The target is a bacterial phosphoribosylglycinamide formyltransferase.

Target sequence: MGDSVKVSLEPRDPAPAKAGPAASAPGPEARAALERVRRISLALPEAHEKVAWGAPTFRVRDRLFVMFVDNHHRDGRLAIWCNAPPGVQGRLVEADPKHFFVPPYVGPGGWIGVRLDTGLEWRVVAGIVREAYKVVAPKRLITALEQARTRV

Starting minibinder: MSLSLEELLRKALREVKDMDEEEGKELLKEVLDEIKREGGLSPEDMERIAGEFFKEVLIEVFYFIYYYMN

Structure prediction before any mutation:
């Protein structure tokens, strides 16, 4: 009884295939992809991570620019949903539908889905995340980011 | 007498904006379960209706709806 607060450790290492927390836990591929997304996103000025509604989200001044989506069991995809500048969604999907898709529900808002399980180079993912950040970040942070890059 | 499935979904989306995450999830699960049970809204209908709230509802809520319905 006194250990109910610590139950989050789940001493009941689940009988694997039966259900429960193990079924909802990310697999090794998803965990590695999330770490890559974290490194990319959190390198941006003032970016932070917040788990919301079951998904890791990446934000600047609490404005969301990337959401990590592990839907292997649902739509078969490991992806991010990213904010995007006007027109970018259509161009990416048309140019490379293997890697890019219109995310459900948020597509009309111009968001872009980026698959992380199709061999897309992480440099390309990083560029897309950077553009997503610039859609929502305060102008001073965008200017500082761009000035830092041009100094190099 | 009772709200249509479309009206239930719209009502839920209006209400969830003012709820914390756990309350919002519980409300949406009830409505989404009813939609599943009756089978009366197509995915296209759901996206059309949810689109009315795109600027007002958090993006992660739309992810939750997609996840829960699929």
């Amino acid at each position: 009884m006194g250990d109910s607060v610590k139950v989050s450790l789940e001493p009941r290492d689940p009988a694997p295939a039966k259900a429960g927390p193990a079924a909802s836990a990310p697999g090794p591929e998803a965990r590695a992809a999330l770490e890559r997304v974290r490194r990319i996103s959190l390198a941006l000025p003032e970016a932070h991570e917040k788990v919301a509604w079951g998904a890791p989200t990446f934000r600047v001044r609490d404005r969301l620019f990337v959401m990590f989506v592990d839907n292997h069991h649902r739509d078969g995809r490991l992806a991010i949903w990213c904010n995007a500048p006007p027109g970018v969604q259509g161009r990416l999907v048309e140019a490379d539908p293997k890697h890019f898709f219109v995310p459900p529900y948020v597509g009309p808002g111009g968001w872009i889905g980026v698959r992380l399980d199709t061999g897309l180079e992480w440099r390309v993912v990083a560029g897309i995340v950077r553009e997503a950040y610039k859609v929502v970040a305060p102008k001073r942070l965008i200017t500082a980011l761009e000035q830092a890059r041009t100094r190099v | 007498m009772s709200l249509s499935l479309e009206e239930l979904l719209r009502k839920a989306l209006r209400e969830v904006k003012d709820m914390d995450e756990e309350e919002g999830k519980e409300l949406l699960k009830e409505v989404l379960d009813e939609i599943k049970r009756e089978g009366g809204l197509s995915p296209e209908d759901m996206e059309r209706i949810a689109g009315e709230f795109f600027k007002e509802v958090l993006i992660e809520v739309f992810y939750f709806i997609y996840y829960y319905m699929n």

Every structure here is a prediction, and every verdict on binding is drawn from those predictions rather than from measurement.

What happens when the binder takes Leu28Phe, Glu60Pro and Tyr67Arg? Leu28 and Glu60 rest against the target's Trp53, Glu60 also touches target Ala52 and forms a salt bridge with Arg59, and Tyr67's backbone hydrogen-bonds to target Arg74. The variant ranks far worse, so the starting sequence remains the working design. No reliable pose emerges. Proline removes the charge needed for the salt bridge and may disturb the helix, though all three substitutions are suspects.

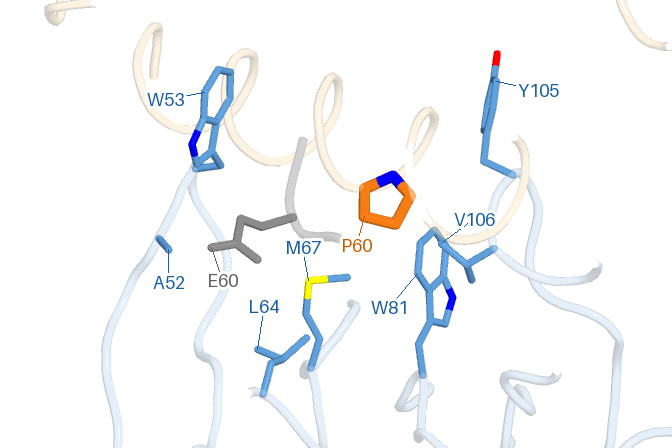
Glu60Pro on the earlier pose near target Ala52 and Trp53, with the old side chain gray, the new one orange and target residues blue. The close-ups each come from a single predicted structure, whose polar contacts are dashed; the text follows the consensus of the predictions, so the two can differ.

How do Phe62Tyr, Ile65Glu and Tyr66Gln fare? All three original residues, on the binder's fourth helix, contact the target's Tyr105. Phe62 also meets its Val106, while Tyr66 touches its Pro104 and hydrogen-bonds to its Asp75. Predicted affinity is much lower, and the trial is dropped. The binder's placement becomes uncertain, plausibly because polar groups now occupy a largely hydrophobic patch.

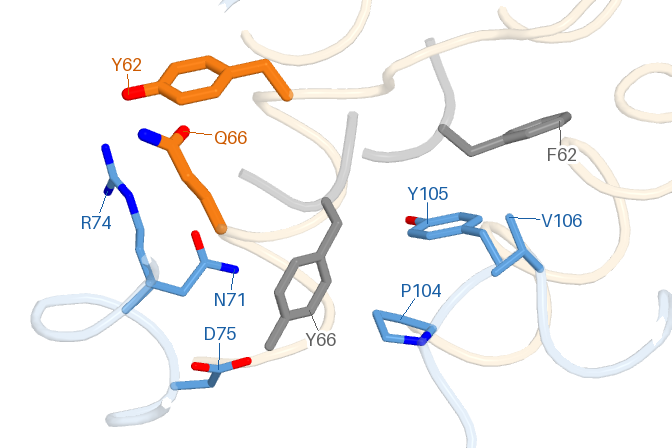
Tyr66Gln and Phe62Tyr on the earlier pose, by target Asp75, Pro104 and Tyr105.

What about Val61Tyr with Tyr63Ile? Val61 leans on the target's Trp53, and Tyr63 covers target Ala55, Met67, Val69 and Trp81. This pair ranks lower and is set aside. Ile63 meets target Trp53 and Met67, but Tyr61 only grazes Trp53. The binder shifts, and its Val16, Glu21 and Leu28 lose their contacts with that tryptophan. The bulky tyrosine may be crowding the site.

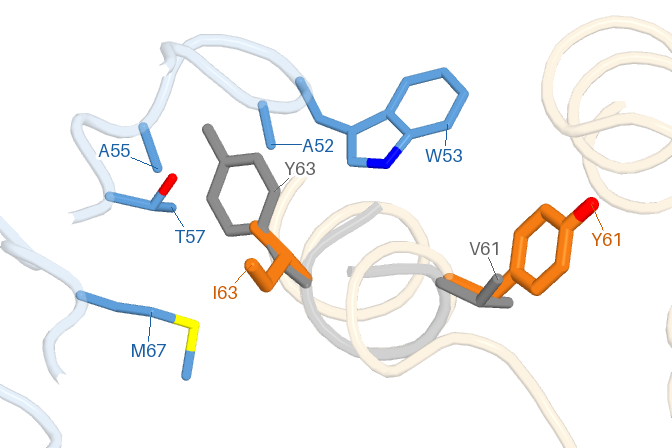
Tyr63Ile and Val61Tyr by target Trp53 and Met67, with the old binder laid onto the new pose.

Where do Glu21Phe and Met46Tyr lead? Glu21, on the second helix, lies against the target's Trp53 and hydrogen-bonds to its backbone, while Met46 just brushes target Tyr105. The variant is predicted to bind far worse and is discarded. It has no dependable pose. Phenylalanine's side chain cannot form the hydrogen bond, which may be part of the cost.

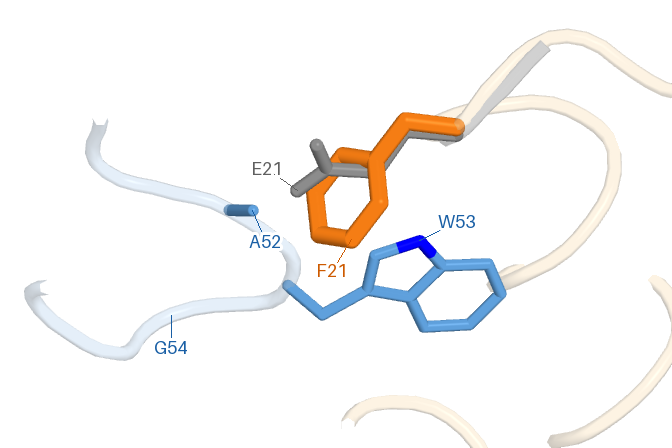
Glu21Phe on the earlier pose, beside target Ala52, Trp53 and Gly54.

What comes of Phe54Tyr and Phe62Trp? Phe54, on the third helix, touches the target's Val106 and Gly109, and Phe62 touches target Tyr105 and Val106. The pair ranks better, and both substitutions enter the working design. Tyr54 now lies on target Pro108 and Gly109, Trp62 keeps its predecessor's partners, and the binder's Met46 settles against Tyr105. Larger rings probably cover this surface more fully, although their contributions cannot be separated.

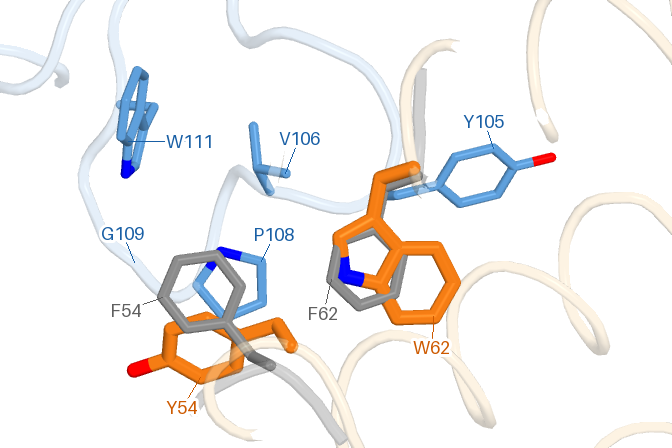
Phe54Tyr and Phe62Trp with target Tyr105, Val106, Pro108 and Gly109.

How does the design respond to Glu60Lys and Tyr63Phe? Glu60 pairs with the target's Arg59, and Tyr63 sits on the patch around target Met67 and Trp81. The result is far inferior by the score, and neither is kept. With no trustworthy pose to inspect, the likeliest explanation is that lysine puts a positive charge beside the arginine, turning attraction into repulsion.

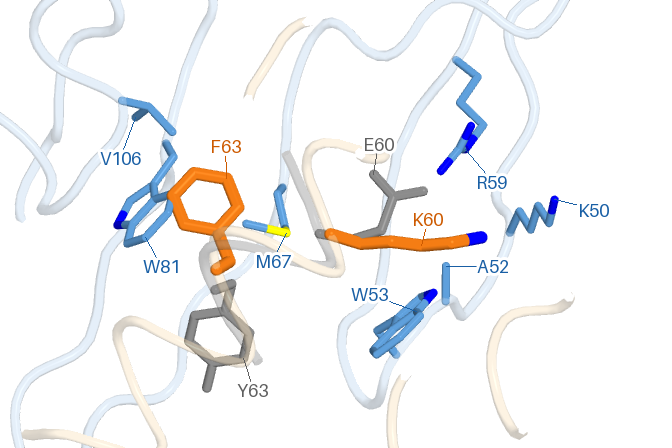
Tyr63Phe and Glu60Lys on the earlier pose, near target Arg59, Met67 and Trp81.

What do Glu21Asp, Ala50Glu and Ile59Leu do together? Glu21 hydrogen-bonds to the backbone of the target's Trp53, Ala50 sits against target Tyr105, and Ile59 contacts target Leu64, Val106 and Trp111. They rank far lower and are left behind. The complex is not predicted with confidence. Aspartate may be too short for the hydrogen bond, or glutamate too large and polar for alanine's spot.

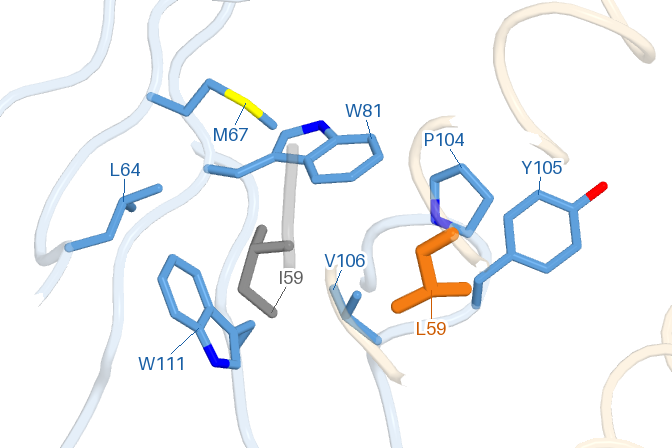
Ile59Leu on the earlier pose, among target Leu64, Val106 and Trp111.

What is the effect of Glu47Gln and Tyr66Lys? Glu47 hydrogen-bonds to the backbone of the target's Tyr105. Tyr66 lies on target Pro104 and Tyr105 and now hydrogen-bonds to Asn71. Predicted affinity is far lower, so the working design stands. Gln47 has no lasting target contact, and Lys66 only skims Asn71. The binder moves, trading some contacts for others, probably because two anchors around Tyr105 have gone at once.

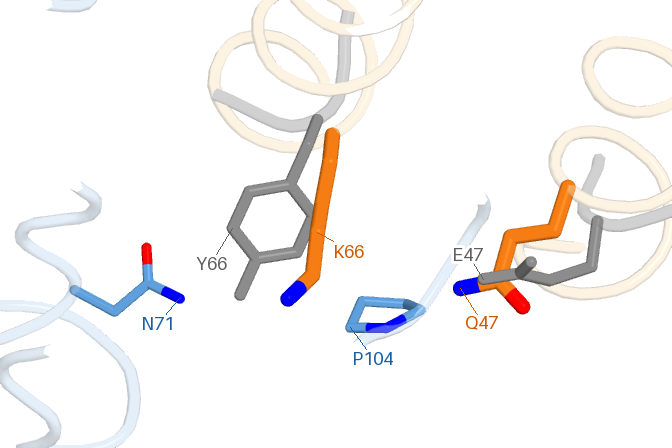
Tyr66Lys and Glu47Gln by target Asn71 and Pro104, with the old binder laid onto the new pose.

How about Lys11Ala, Lys25Glu and Tyr63Phe? Lys11 has no regular partner on the target, Lys25 lies along target Trp53, and Tyr63 covers the patch around target Met67. The trio ranks worse and is not adopted. Glu25 still meets Trp53, and Phe63 keeps the tyrosine's partners while adding target Pro21. However, the pose shifts: the binder's Ile65 leaves target Tyr105, and Tyr66 loses its hydrogen bond to target Asn71. Those losses may outweigh the gains.

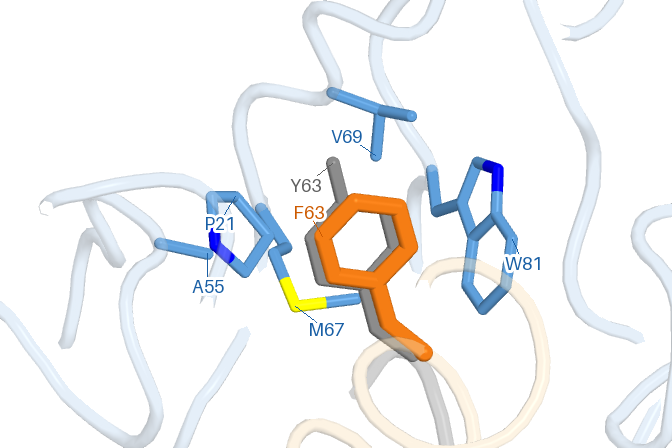
Tyr63Phe by target Pro21, Met67 and Trp81, with the old binder laid onto the new pose.

What follows from Lys25Ile and Val61Trp? Both original residues flank the target's Trp53, from different helices. The variant is predicted to bind much worse and is dropped. No convincing pose is found. As with tyrosine earlier, a large ring at binder position 61 may leave too little room for the target's own ring.

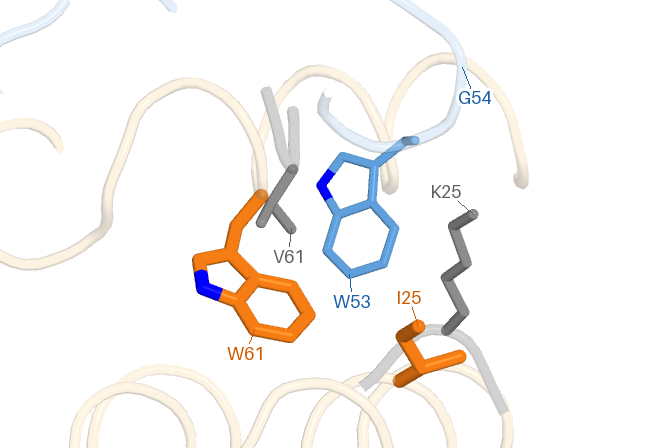
Lys25Ile and Val61Trp beside target Trp53 and Gly54.

What if the substitutions are Glu21Leu, Val61Phe and Tyr67Gln? Glu21 and Val61 both contact the target's Trp53, and Tyr67 now rests on target His73. This set ranks far lower and goes no further. Its docking is uncertain, but it combines two plausible liabilities: losing Glu21's hydrogen bond and adding bulk at position 61.

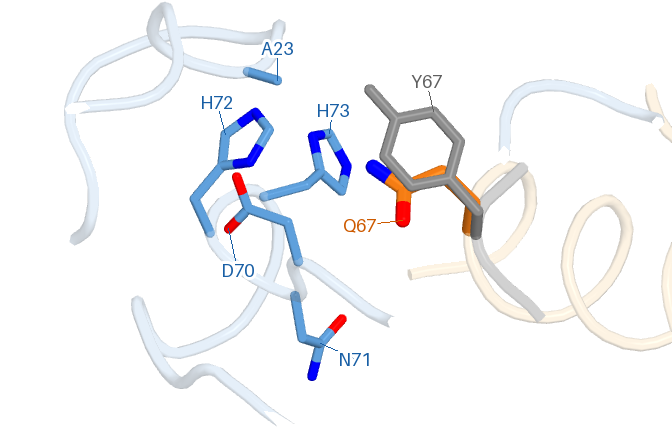
Tyr67Gln on the earlier pose, near target Asp70, Asn71 and His73.

How do Gly24Tyr, Tyr54Leu and Tyr66Leu compare? Gly24 is in faint contact with the target's Trp53, Tyr54 covers target Pro108 and Gly109, and Tyr66 links target Asn71, Pro104 and Tyr105. By the score the variant is greatly inferior, and it is discarded. There is no reliable pose. Leucine cannot reproduce Tyr66's hydrogen bond, and a tyrosine may not fit where glycine was.

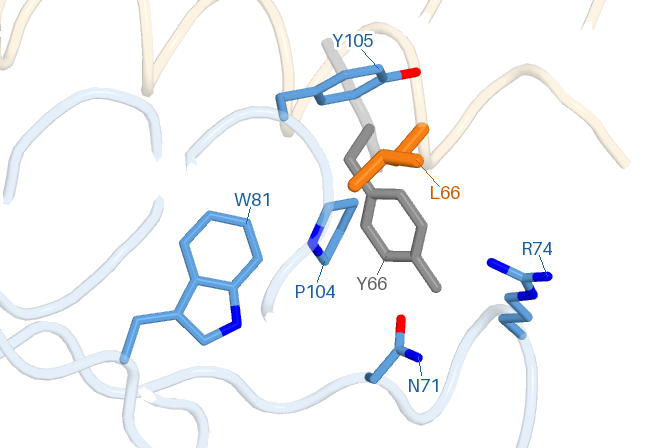
Tyr66Leu on the earlier pose, near target Asn71, Pro104 and Tyr105.

What happens with Ala50Val, Glu60Leu and Tyr67Phe? The original residues meet the target's Tyr105, Arg59 and His73, respectively. Predicted affinity is much lower, leaving the working design unchanged. Placement is again doubtful. Leucine gives up the salt bridge without reversing the charge, which suggests the acid itself may matter, though the other substitutions cloud that reading.

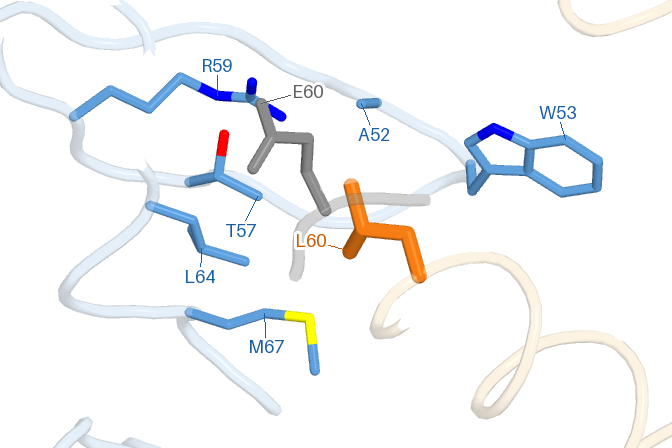
Glu60Leu with target Ala52, Trp53 and Arg59.

What do Tyr63Val and Tyr68His bring? Tyr63 spans the target's Ala55, Met67, Val69 and Trp81, while Tyr68 makes no consistent target contact. The variant is predicted to bind better and becomes the working design. Val63 keeps all those partners except Ala55, and His68 brushes target Arg74. The binder's Ile59 gains target Met67, and its Tyr66 and Tyr67 gain target Val69. A smaller side chain may let the helix sit closer, though histidine could also contribute. Isoleucine might have offered something similar earlier, but it came paired with Val61Tyr.

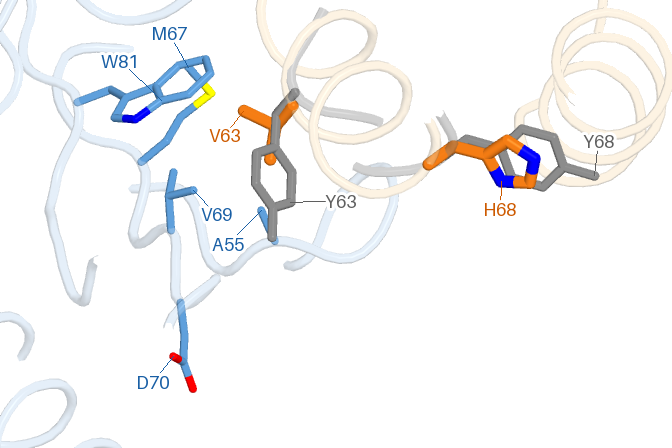
Tyr63Val and Tyr68His with target Met67, Val69 and Trp81.

How do Ala50Gly and Ile59Val turn out? Ala50 touches the target's Tyr105, and Ile59 now touches target Met67, Val106 and Trp111. The pair ranks far worse and is not retained. No confident placement results. Each substitution removes just one carbon, but glycine also tends to loosen a helix, which could unsettle the face meeting Tyr105.

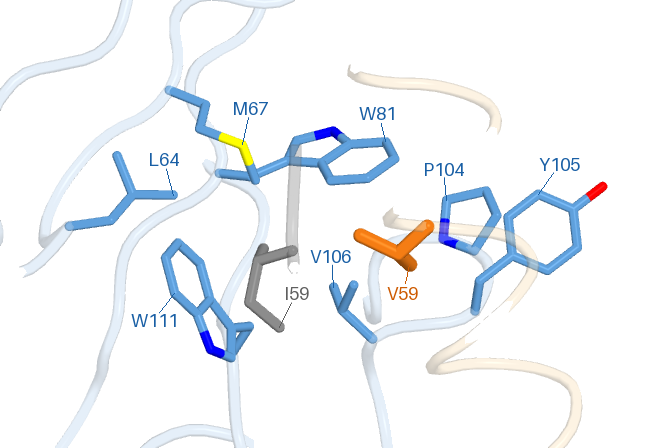
Ile59Val on the earlier pose, among target Met67, Val106 and Trp111.

What about Tyr66Gln with Asn70Gly? Tyr66 now contacts the target's Val69, Trp81, Pro104 and Tyr105 and hydrogen-bonds to its Asn71 and Asp75. The backbone of the binder's terminal Asn70 hydrogen-bonds to target Arg74. This variant is predicted to bind far worse, so it is dropped. Its pose is unreliable. Glycine could still make a backbone bond, so losing tyrosine's ring and hydroxyl seems the likelier cause.

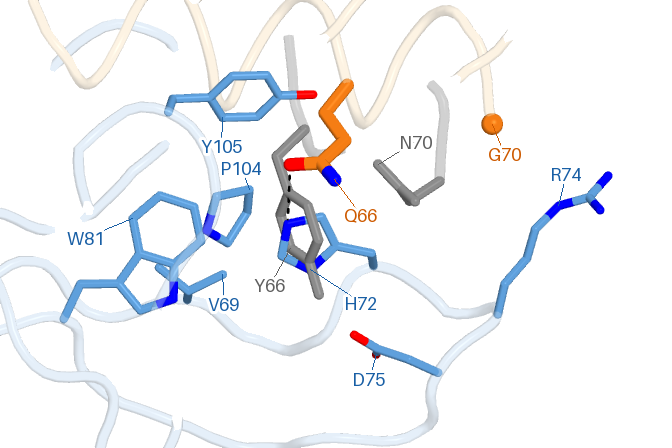
Tyr66Gln and Asn70Gly near target Arg74, Asp75, Trp81 and Tyr105.

Where do Ile65Tyr and Tyr67His leave the design? Ile65 rests on the target's Tyr105. Tyr67 lies along target Val69, Asp70 and Asn71, with hydrogen bonds to Asp70's backbone and, through its own backbone, to Arg74. The variant ranks much lower and is set aside. Tyr65 still meets Tyr105, but the binder's Met46 no longer does, and His67 keeps only glancing contacts. The new ring at position 65 may disturb the packing around Tyr105.

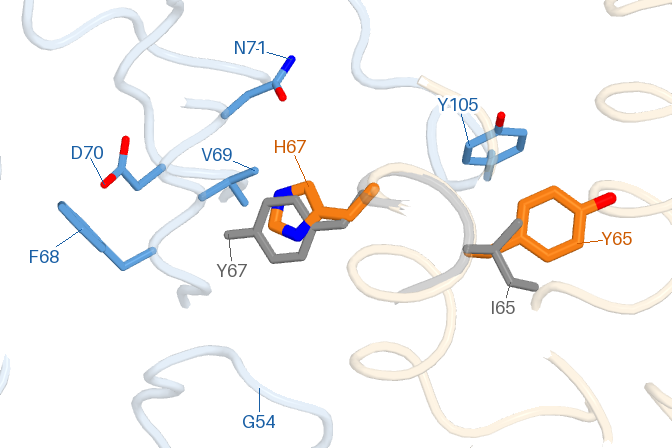
Tyr67His and Ile65Tyr with target Val69, Asp70, Asn71 and Tyr105.

What results from Phe53Leu, Ile59Pro and Tyr67Ile? The binder's Phe53 has no stable target contact, Ile59 meets target Met67, Val106 and Trp111, and Tyr67 runs along target Val69 to Asn71. Predicted affinity is higher, and all three join the working design. Pro59 sits against target Leu64, Met67 and Trp111, Leu53 stays clear of the target, and Ile67 only grazes it. The contacts do not explain the gain. Proline may suit this spot early in the fourth helix, where its ring could steady the backbone.

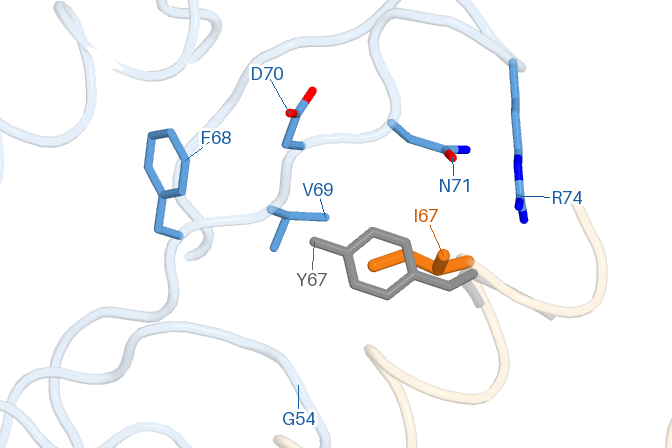
Tyr67Ile near target Asp70, Asn71 and Arg74.

How do Gly51Ala and Phe64Ile fare? Gly51 lightly touches the target's Pro108, and Phe64 lies against target Trp53. The pair is far inferior by the score and is not kept. Both new residues retain those partners, although the binder's Tyr66 loses its packing against target Asp75. Isoleucine may cover tryptophan less well than a flat ring does, but the contacts say little about so large a drop.

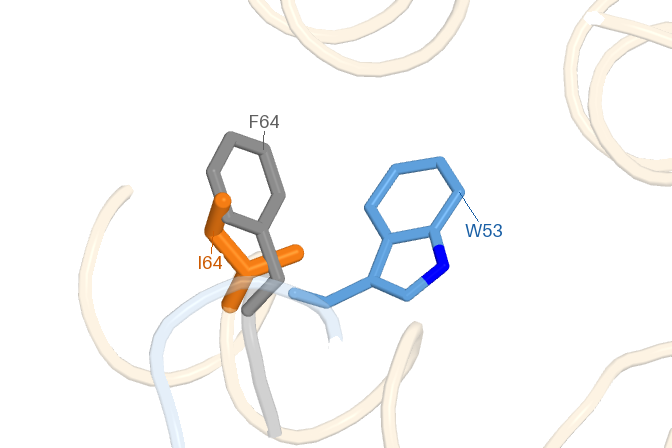
Phe64Ile beside target Trp53.

The best design overall carries Phe53Leu, Phe54Tyr, Ile59Pro, Phe62Trp, Tyr63Val, Tyr67Ile and Tyr68His. It ranks far better than the start, and its interface is predicted with confidence.

Final sequence: MSLSLEELLRKALREVKDMDEEEGKELLKEVLDEIKREGGLSPEDMERIAGELYKEVLPEVWVFIYIHMN

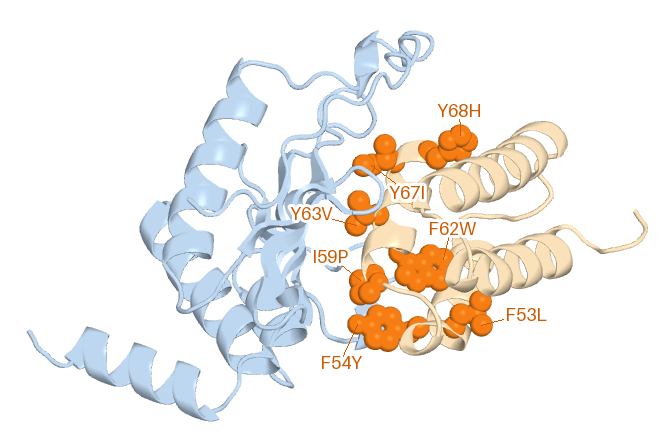
The whole final complex, with the target pale blue, the binder pale orange and the side chains that differ from the start as orange spheres.

What does this target want? Since substitutions always came in groups, the lessons for single positions are inferences, but the predictions favor a binder that holds two aromatic residues on the target's loops. Target Trp53 is surrounded by the binder's Val16, Lys25, Leu28, a compact Val61 and an aromatic Phe64. Glutamates at binder positions 21 and 60 add a hydrogen bond to Trp53's backbone and a salt bridge to target Arg59.

Target Tyr105 is met by the binder's Met46, a small Ala50, a broad Trp62 and a hydrophobic Ile65, with Glu47 bonding to its backbone. The binder's Tyr66 supplies both a ring for this patch and hydrogen bonds to target Asn71 and Asp75, while Tyr54 covers target Gly109. On the target's strands, around Leu64, Met67, Val69 and Trp81, the favored combination is a compact, nonpolar Pro59 and Val63.

The predictions argue against large rings at binder position 61, against replacing Ala50 or Tyr66, and against giving up the glutamates at 21, 47 and 60.